# Replacing residues in a nanobody against a type III secretion co-chaperone

The target was an EscE/YscE/SsaE family type III secretion system needle protein co-chaperone from Candidatus Competibacteraceae.

Target sequence: MTSPQTAHCFPLEDELQADGQGVLRRLLLEDLSQQAAQIKRVLDGGVAPAEFERVYNLHNAINAAATVVEKVWQRFHPA

Starting nanobody, numbered sequentially rather than by an antibody scheme: QVQLVESGGGLVQSGDSLRLSCTASGRTSSLIATGWYRQAPGKRRELVADIFSGGFTIYADSVKGRFTISRDNTKDTVYLQMNSLKPEDTAVYYCNAADKSTRVFYWGKGTQVTVSS

Predicted starting complex, target first:
Amino acid sequence: MTSPQTAHCFPLEDELQADGQGVLRRLLLEDLSQQAAQIKRVLDGGVAPAEFERVYNLHNAINAAATVVEKVWQRFHPA
Amino acid sequence: QVQLVESGGGLVQSGDSLRLSCTASGRTSSLIATGWYRQAPGKRRELVADIFSGGFTIYADSVKGRFTISRDNTKDTVYLQMNSLKPEDTAVYYCNAADKSTRVFYWGKGTQVTVSS
């Protein structure tokens, strides 16, 4: 574990744990959803062949981030 | 301001379907993330489904495969298609939306869904 001063570095996990009503969860997922839709529009509008893989991978990365946010939140707030 | 109005609730038998609608009116341009919550008597309110403005959807495990959330952007309306209803789905269903600029959540008044065995 290499986190410097684990209590106050990038503590998104801690913020999601404290997010009992899901306000932070909804805001993060909304932002990621809007970013994914913007990238999808770029893909659908046509991307030069040389750039397609890079843009496609960005879209996948955004979707993966959304999955992580939801899984982490649900682990701390099981139904 | 913003008003959310649910409709489509009712009394049905186990195995039936219902479609709930939530229509937003007022200053809706800053609304994001619309979802359905439900509350059964004596229980706390729980998330049923979320739909985000970019198209992501999230479902509670108890409704996956049976419920579908969708949105009609031209009508400021979100739908919850509820198939294969069970008595355990009996609850008041609430529509909820978030305002991006104020970070305020808006709640509808709820619509009753009752599923008899």

Every structure here was computed, and every binding outcome is a prediction from those models, not a measurement.

## 1. I58→D

The first mutant replaced I58, in the binder's CDR2 loop, which rested against target E70. The predicted consequence was weaker binding than in the starting design, which remained the reference, the best design so far.

The mutant could not be placed reliably on the target. A charged group was probably a poor substitute for isoleucine's nonpolar surface.

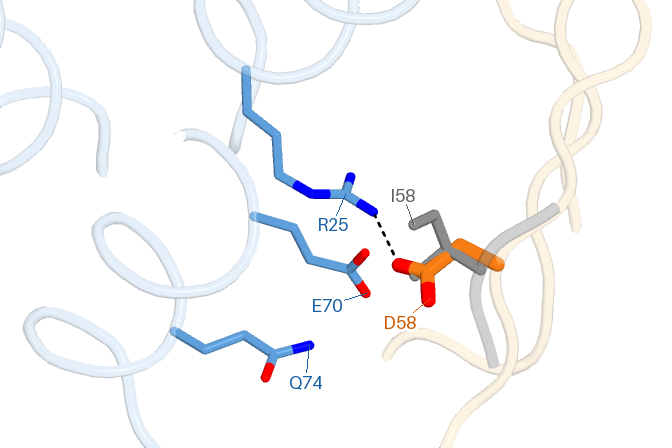
I58→D near target R25, E70 and Q74, with the old side chain in gray, the new one in orange and target residues in blue. Throughout, dashed lines are the polar contacts of just the one model drawn; the text follows the consensus of the predictions, so the two can differ.

## 2. F56→L

F56 in CDR2 lay against target L32, S33, A36, N63 and A66 and made a backbone hydrogen bond to S33. When it became leucine, predicted binding stayed about the same, and the reference was kept.

L56 retained the hydrogen bond and touched target L29 and S33. The ring's wider reach was apparently dispensable.

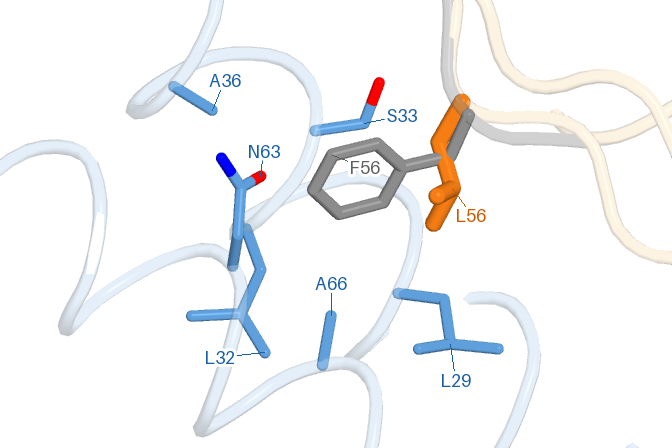
F56→L among target L29, L32, S33, A36, N63 and A66.

## 3. F52→H

Histidine replaced CDR2 residue F52, whose ring sat on R26, L29 and E30 of a target helix. In terms of modelled binding, this mutant was impaired, and it was set aside.

No dependable complex emerged. Histidine is also aromatic, but it is smaller and more polar, so it may be a poorer match for target L29 and the hydrocarbon stems of R26 and E30.

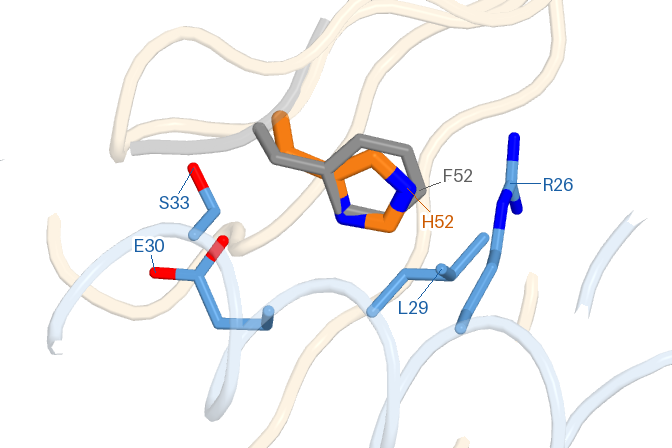
F52→H beside target R26, L29, E30 and S33.

## 4. F52→G + S53→Y

This mutant changed F52, which covered target R26, L29 and E30, and its neighbor S53, which hydrogen-bonded to target E30 and Q34. The computed consequence was greatly weakened binding, and neither replacement was kept.

The model gave no trustworthy arrangement of the two proteins. Glycine removed the ring, while tyrosine put bulk at a small polar site. Either or both could have been responsible.

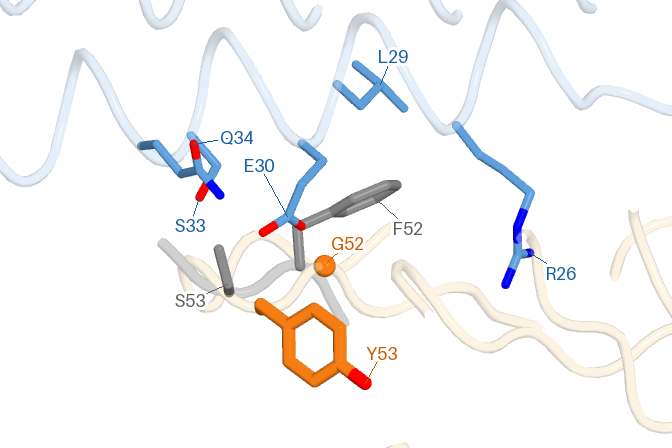
F52→G + S53→Y with target R26, L29, E30, S33 and Q34.

## 5. F56→L + K100→R

Leucine again replaced the F56 ring that lay around target S33, now alongside arginine at CDR3 residue K100, which had no consistent target contact. With both replacements made, predicted binding stayed put, as did the reference.

L56 behaved as before. R100 touched target L27 and formed a salt bridge with target D31, and binder R103 reached target V23. These additions brought no evident benefit, perhaps because an exposed salt bridge gains little over contact with water.

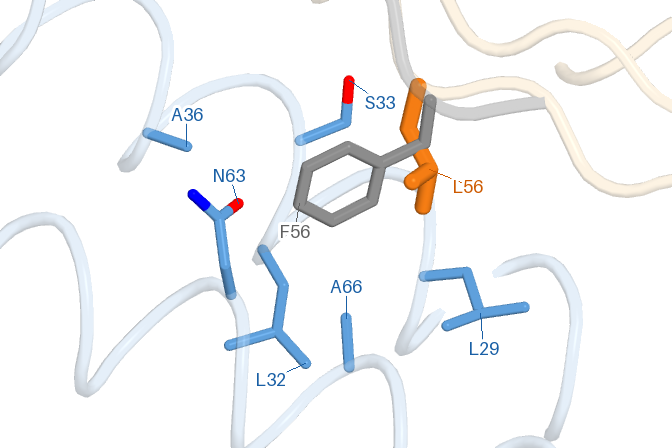
The F56→L replacement, with target L29, L32, S33, A36, N63 and A66.

## 6. F56→L + A98→L

The same replacement of F56, beside target S33, was paired with leucine at A98, a CDR3 residue with no lasting contact. Binding was predicted to be improved, and this mutant became the reference, carrying both replacements forward.

L56 again met target L29 and S33, while L98 reached target R26 and L27. Since F56→L alone had been neutral, the gain most likely came from L98. Its longer side chain presumably covered nonpolar surface that alanine could not reach.

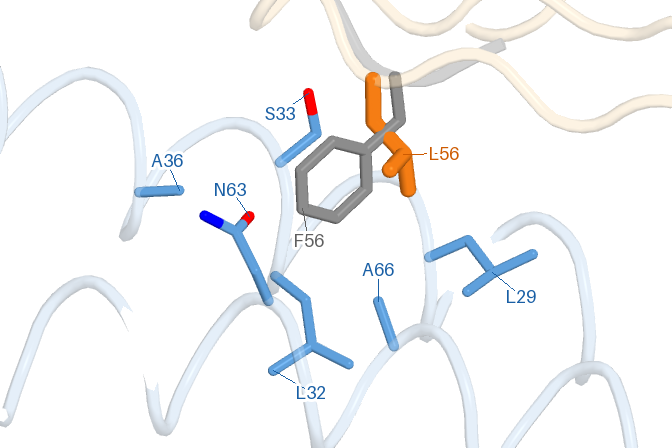
F56→L in its surroundings of target L29, L32, S33, A36, N63 and A66.

## 7. F52→E

Glutamate took the place of F52 over target R26, L29 and E30. The expected consequence was much weaker binding, so the reference stood.

The mutant had no reliable bound position. Although target R26 might seem to invite an acid, the site probably depended on broad nonpolar contact, and target E30 could also have repelled the new charge.

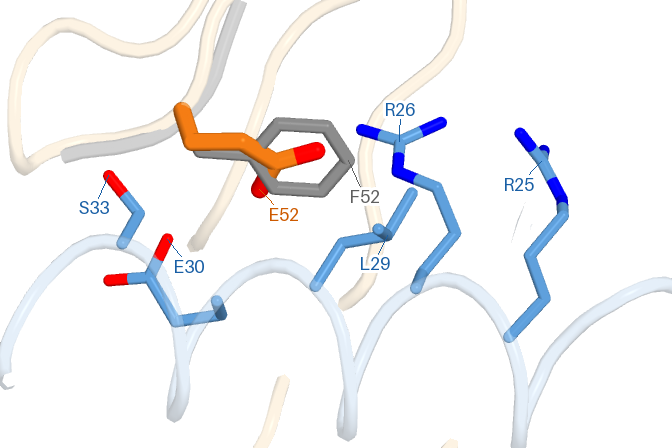
F52→E near target R25, R26, L29, E30 and S33.

## 8. D50→G

D50 in CDR2 formed salt bridges with target R25 and R26. When it was cut back to glycine, predicted binding fell sharply, and the mutant was dropped.

The modelled complex was too uncertain to interpret. Losing the carboxylate likely left the adjacent target arginines without their charge partner as the binder closed over them.

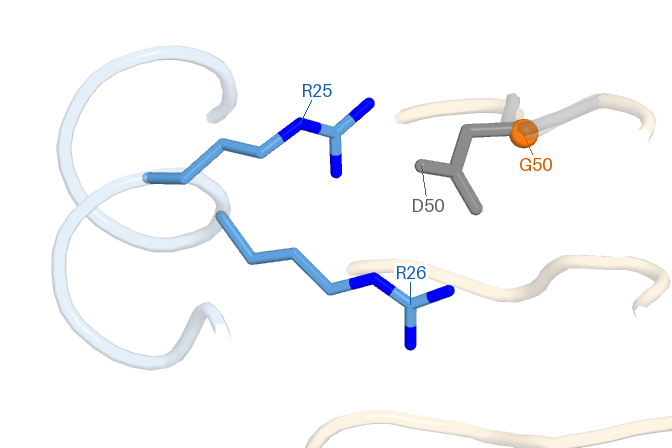
D50→G with target R25 and R26, the mutant overlaid on the reference's pose.

## 9. S53→G + L98→D

The residues replaced here were S53, hydrogen-bonded to target E30 and Q34, and L98, in contact with target R26 and L27. Modelled binding was severely impaired, and neither replacement went forward.

No convincing placement was found. Glycine removed a hydroxyl and may have loosened CDR2, while aspartate put charge at a nonpolar contact. Their effects could not be separated.

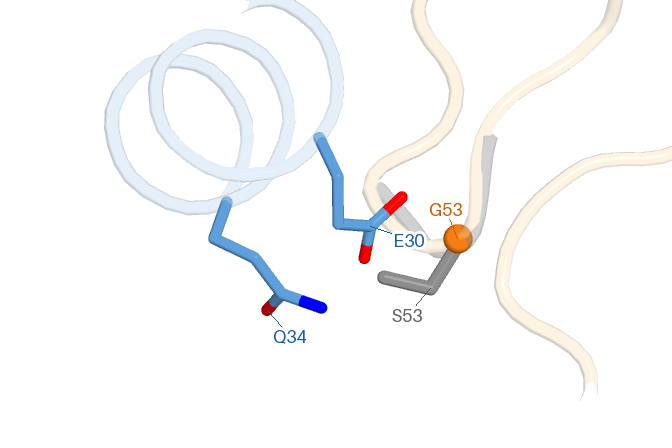
S53→G beside target E30 and Q34.

## 10. A33→M + S53→P

Binder A33, in CDR1, touched target R26, and S53 hydrogen-bonded to target E30 and Q34. The predicted consequence of replacing them with methionine and proline was weakened binding, leaving the reference in place.

M33 only grazed R26, and P53 touched E30 without serine's hydrogen bonds. Target R26 also changed partners, gaining backbone hydrogen bonds with binder T34 and I51 but losing its contacts with N96 and F105. The missing serine bonds, this rearrangement, or both may explain the decline.

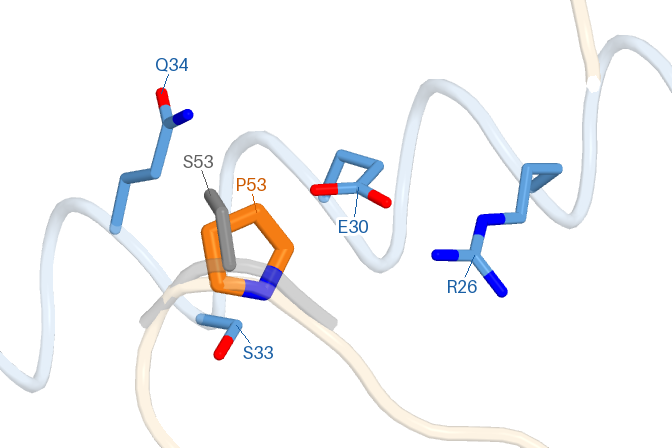
S53→P with target R26, E30, S33 and Q34.

## 11. L56→P

L56 lay against target L29 and S33, with a backbone hydrogen bond to the latter. With proline there, computed binding went down, and leucine was retained.

P56 still touched S33 but lost L29, and the backbone bonds to S33 from both position 56 and binder G55 disappeared. Proline lacks an amide hydrogen and restricts the backbone, which probably spoiled this turn's fit against the helix.

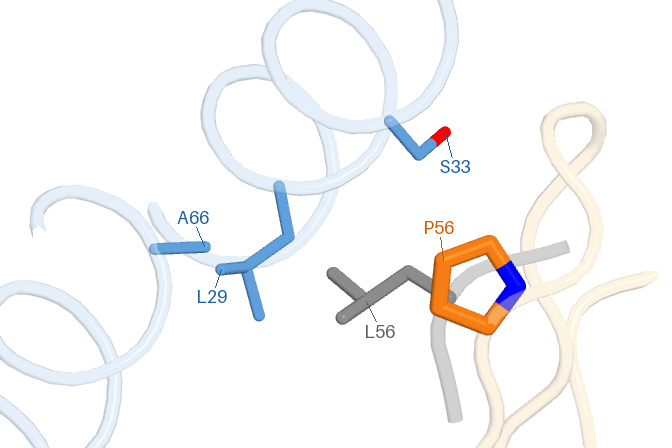
L56→P near target L29, S33 and A66.

## 12. F52→D

Aspartate replaced the F52 ring on target R26, L29 and E30. As for binding, the mutant was predicted to be greatly impaired, and it was discarded.

Its position on the target was unresolved. Together with the histidine and glutamate results, this suggested that the site needed a large hydrophobic face.

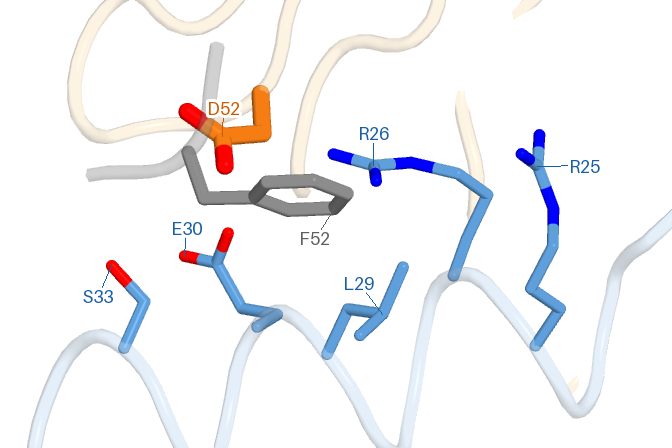
F52→D among target R25, R26, L29, E30 and S33.

## 13. I32→V + T57→L

Binder I32 in CDR1 touched target E30, whereas T57 in CDR2 had no persistent contact. The modelled consequence of replacing both was preserved binding, and the reference did not change.

V32 still touched E30, and L57 found no regular partner. A new contact between binder framework residue E46 and target A79 brought no apparent gain. Both replaced positions seemed tolerant.

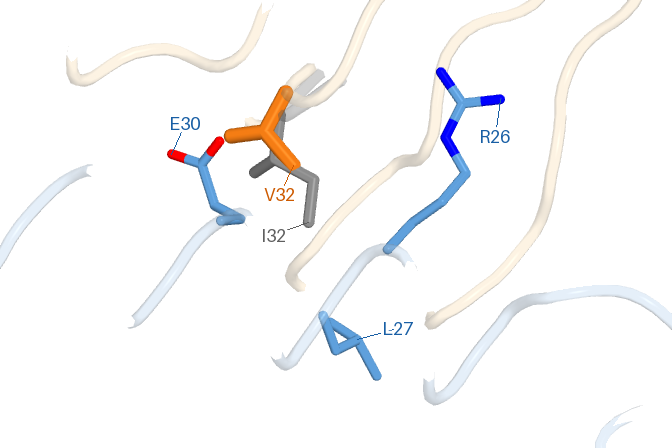
I32→V beside target R26, L27 and E30.

## 14. I32→L + G54→S

This mutant altered I32, next to target E30, and CDR2 residue G54, which made a backbone hydrogen bond to target S33. With both changed, predicted binding held roughly level, and neither replacement was adopted.

Binder L32 kept the E30 contact, and S54 touched and hydrogen-bonded to S33. However, binder G55 and L56 lost their backbone bonds to S33, and L56 left target L29. The new interactions may have offset those losses.

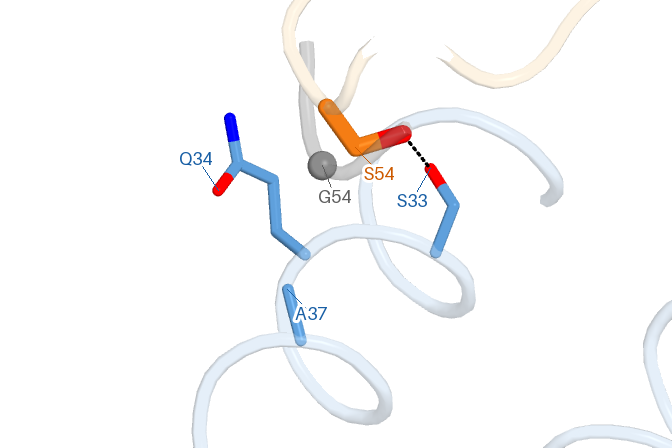
G54→S with target S33, Q34 and A37.

## 15. I58→K

Lysine replaced I58, which leaned on target E70. In the binding prediction, this mutant was impaired, so isoleucine stayed.

K58 touched target L29 and E70, and binder E46 reached target A79, but no salt bridge to E70 appeared. With both aspartate and lysine disfavored, position 58 seemed to want nonpolar packing rather than charge of either sign.

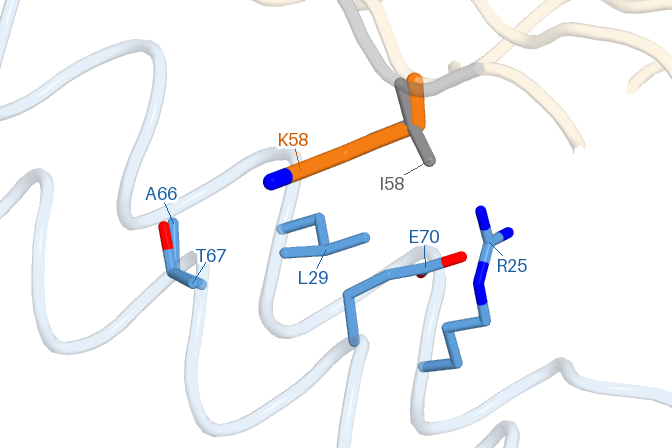
I58→K near target R25, L29, A66, T67 and E70.

## 16. F105→Q

F105 in CDR3 lay across target Q21, G22, V23 and R26, where a loop meets a helix. The predicted consequence of glutamine here was strengthened binding, and the mutant became the new reference.

Q105 kept contact with V23 and hydrogen-bonded to R26 and the backbone of Q21. Binder N96 also gained a backbone hydrogen bond to R26. The amide probably suited this partly polar patch by satisfying groups that a phenyl ring could only cover.

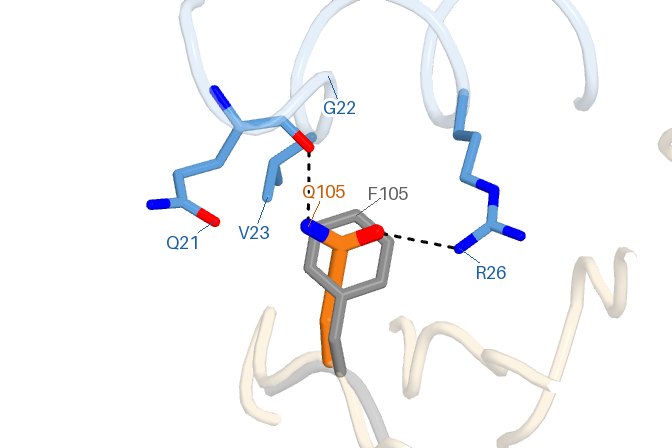
F105→Q with target Q21, G22, V23 and R26.

## 17. L56→T + I58→F

L56 touched target L29 and S33 and bonded to S33 through the backbone, while I58 touched target E70. When they became threonine and phenylalanine, expected binding went down, and the pair was left behind.

T56 kept its S33 contacts and added a hydrogen bond there, but lost L29. F58 spread over target L29, A66 and E70. These contacts did not readily explain the decline, and neither replacement was tested alone.

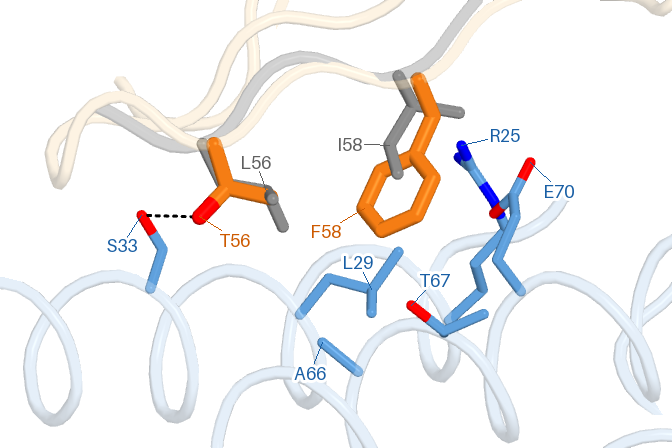
L56→T + I58→F among target R25, L29, S33, A66, T67 and E70.

## 18. I58→K + L98→F

Lysine again replaced I58 beside target E70, and phenylalanine replaced L98, which by now touched target V23, R26 and L27. Computed binding was heavily impaired, and the reference was retained.

K58 met target L29 and E70, and F98 kept leucine's partners. Binder Y59 gained a backbone hydrogen bond to target Q74, while N96 lost its backbone bond to target R26. I58→K alone had cost less, hinting that the ring fitted poorly, although that comparison used an earlier reference.

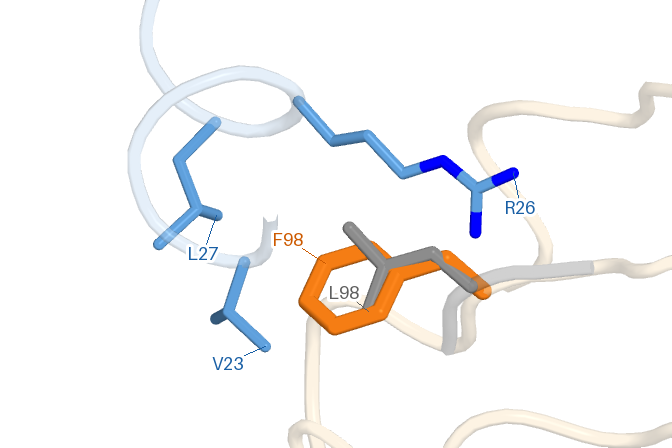
L98→F beside target V23, R26 and L27.

## 19. D50→F

Phenylalanine replaced D50, the salt-bridge partner of target R25 and R26. The predicted consequence was far weaker binding, and aspartate was kept.

No credible bound arrangement emerged. Both glycine and a large ring had now fared badly here, pointing to the lost negative charge as the likely common cause.

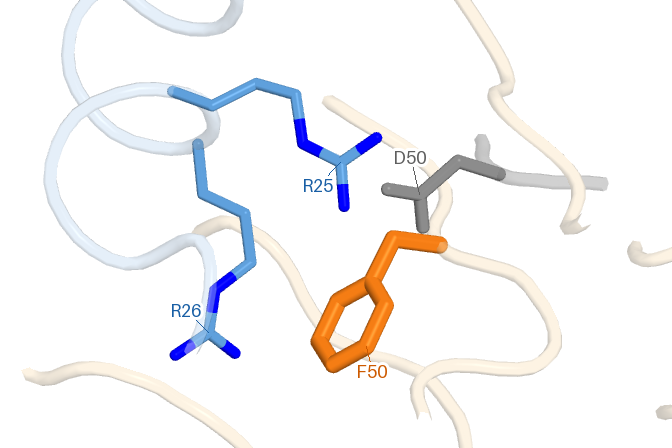
D50→F with target R25 and R26.

## What this target wants from a binder

The best design was mutant 16, which carried F56→L + A98→L + F105→Q. It was predicted to bind far better than the starting nanobody, with moderate confidence in its modelled interface.

Final sequence: QVQLVESGGGLVQSGDSLRLSCTASGRTSSLIATGWYRQAPGKRRELVADIFSGGLTIYADSVKGRFTISRDNTKDTVYLQMNSLKPEDTAVYYCNALDKSTRVQYWGKGTQVTVSS

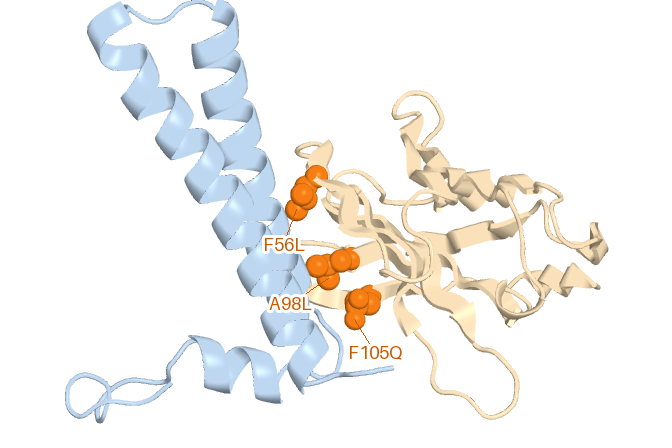
The whole final complex, with the target in pale blue, the binder in pale orange and the side chains that differ from the start as orange spheres.

The predictions favored a binder built around target R26 and its helix. The clearest requirements were in CDR2: an aspartate at 50 to pair with target R25 and R26, and a hydrophobic ring at 52 over target R26, L29 and E30. In CDR3, they favored leucine at 98 against target V23, R26 and L27, and glutamine at 105 to hydrogen-bond with target Q21 and R26.

Around that core, the models favored isoleucine at binder position 58 and a turn at 54–56 able to hydrogen-bond with target S33, with either leucine or phenylalanine at 56. Serine at 53, bonded to target E30, looked worth keeping, though it was never replaced alone. Positions 32, 54, 57 and 100 tolerated the replacements tried.

The predictions argued against removing the acid at 50, putting polar or charged residues at 52, introducing proline at 56, and placing either charge at 58. Less directly, because the evidence came from paired replacements, they also disfavored an acid or a bulky ring at 98.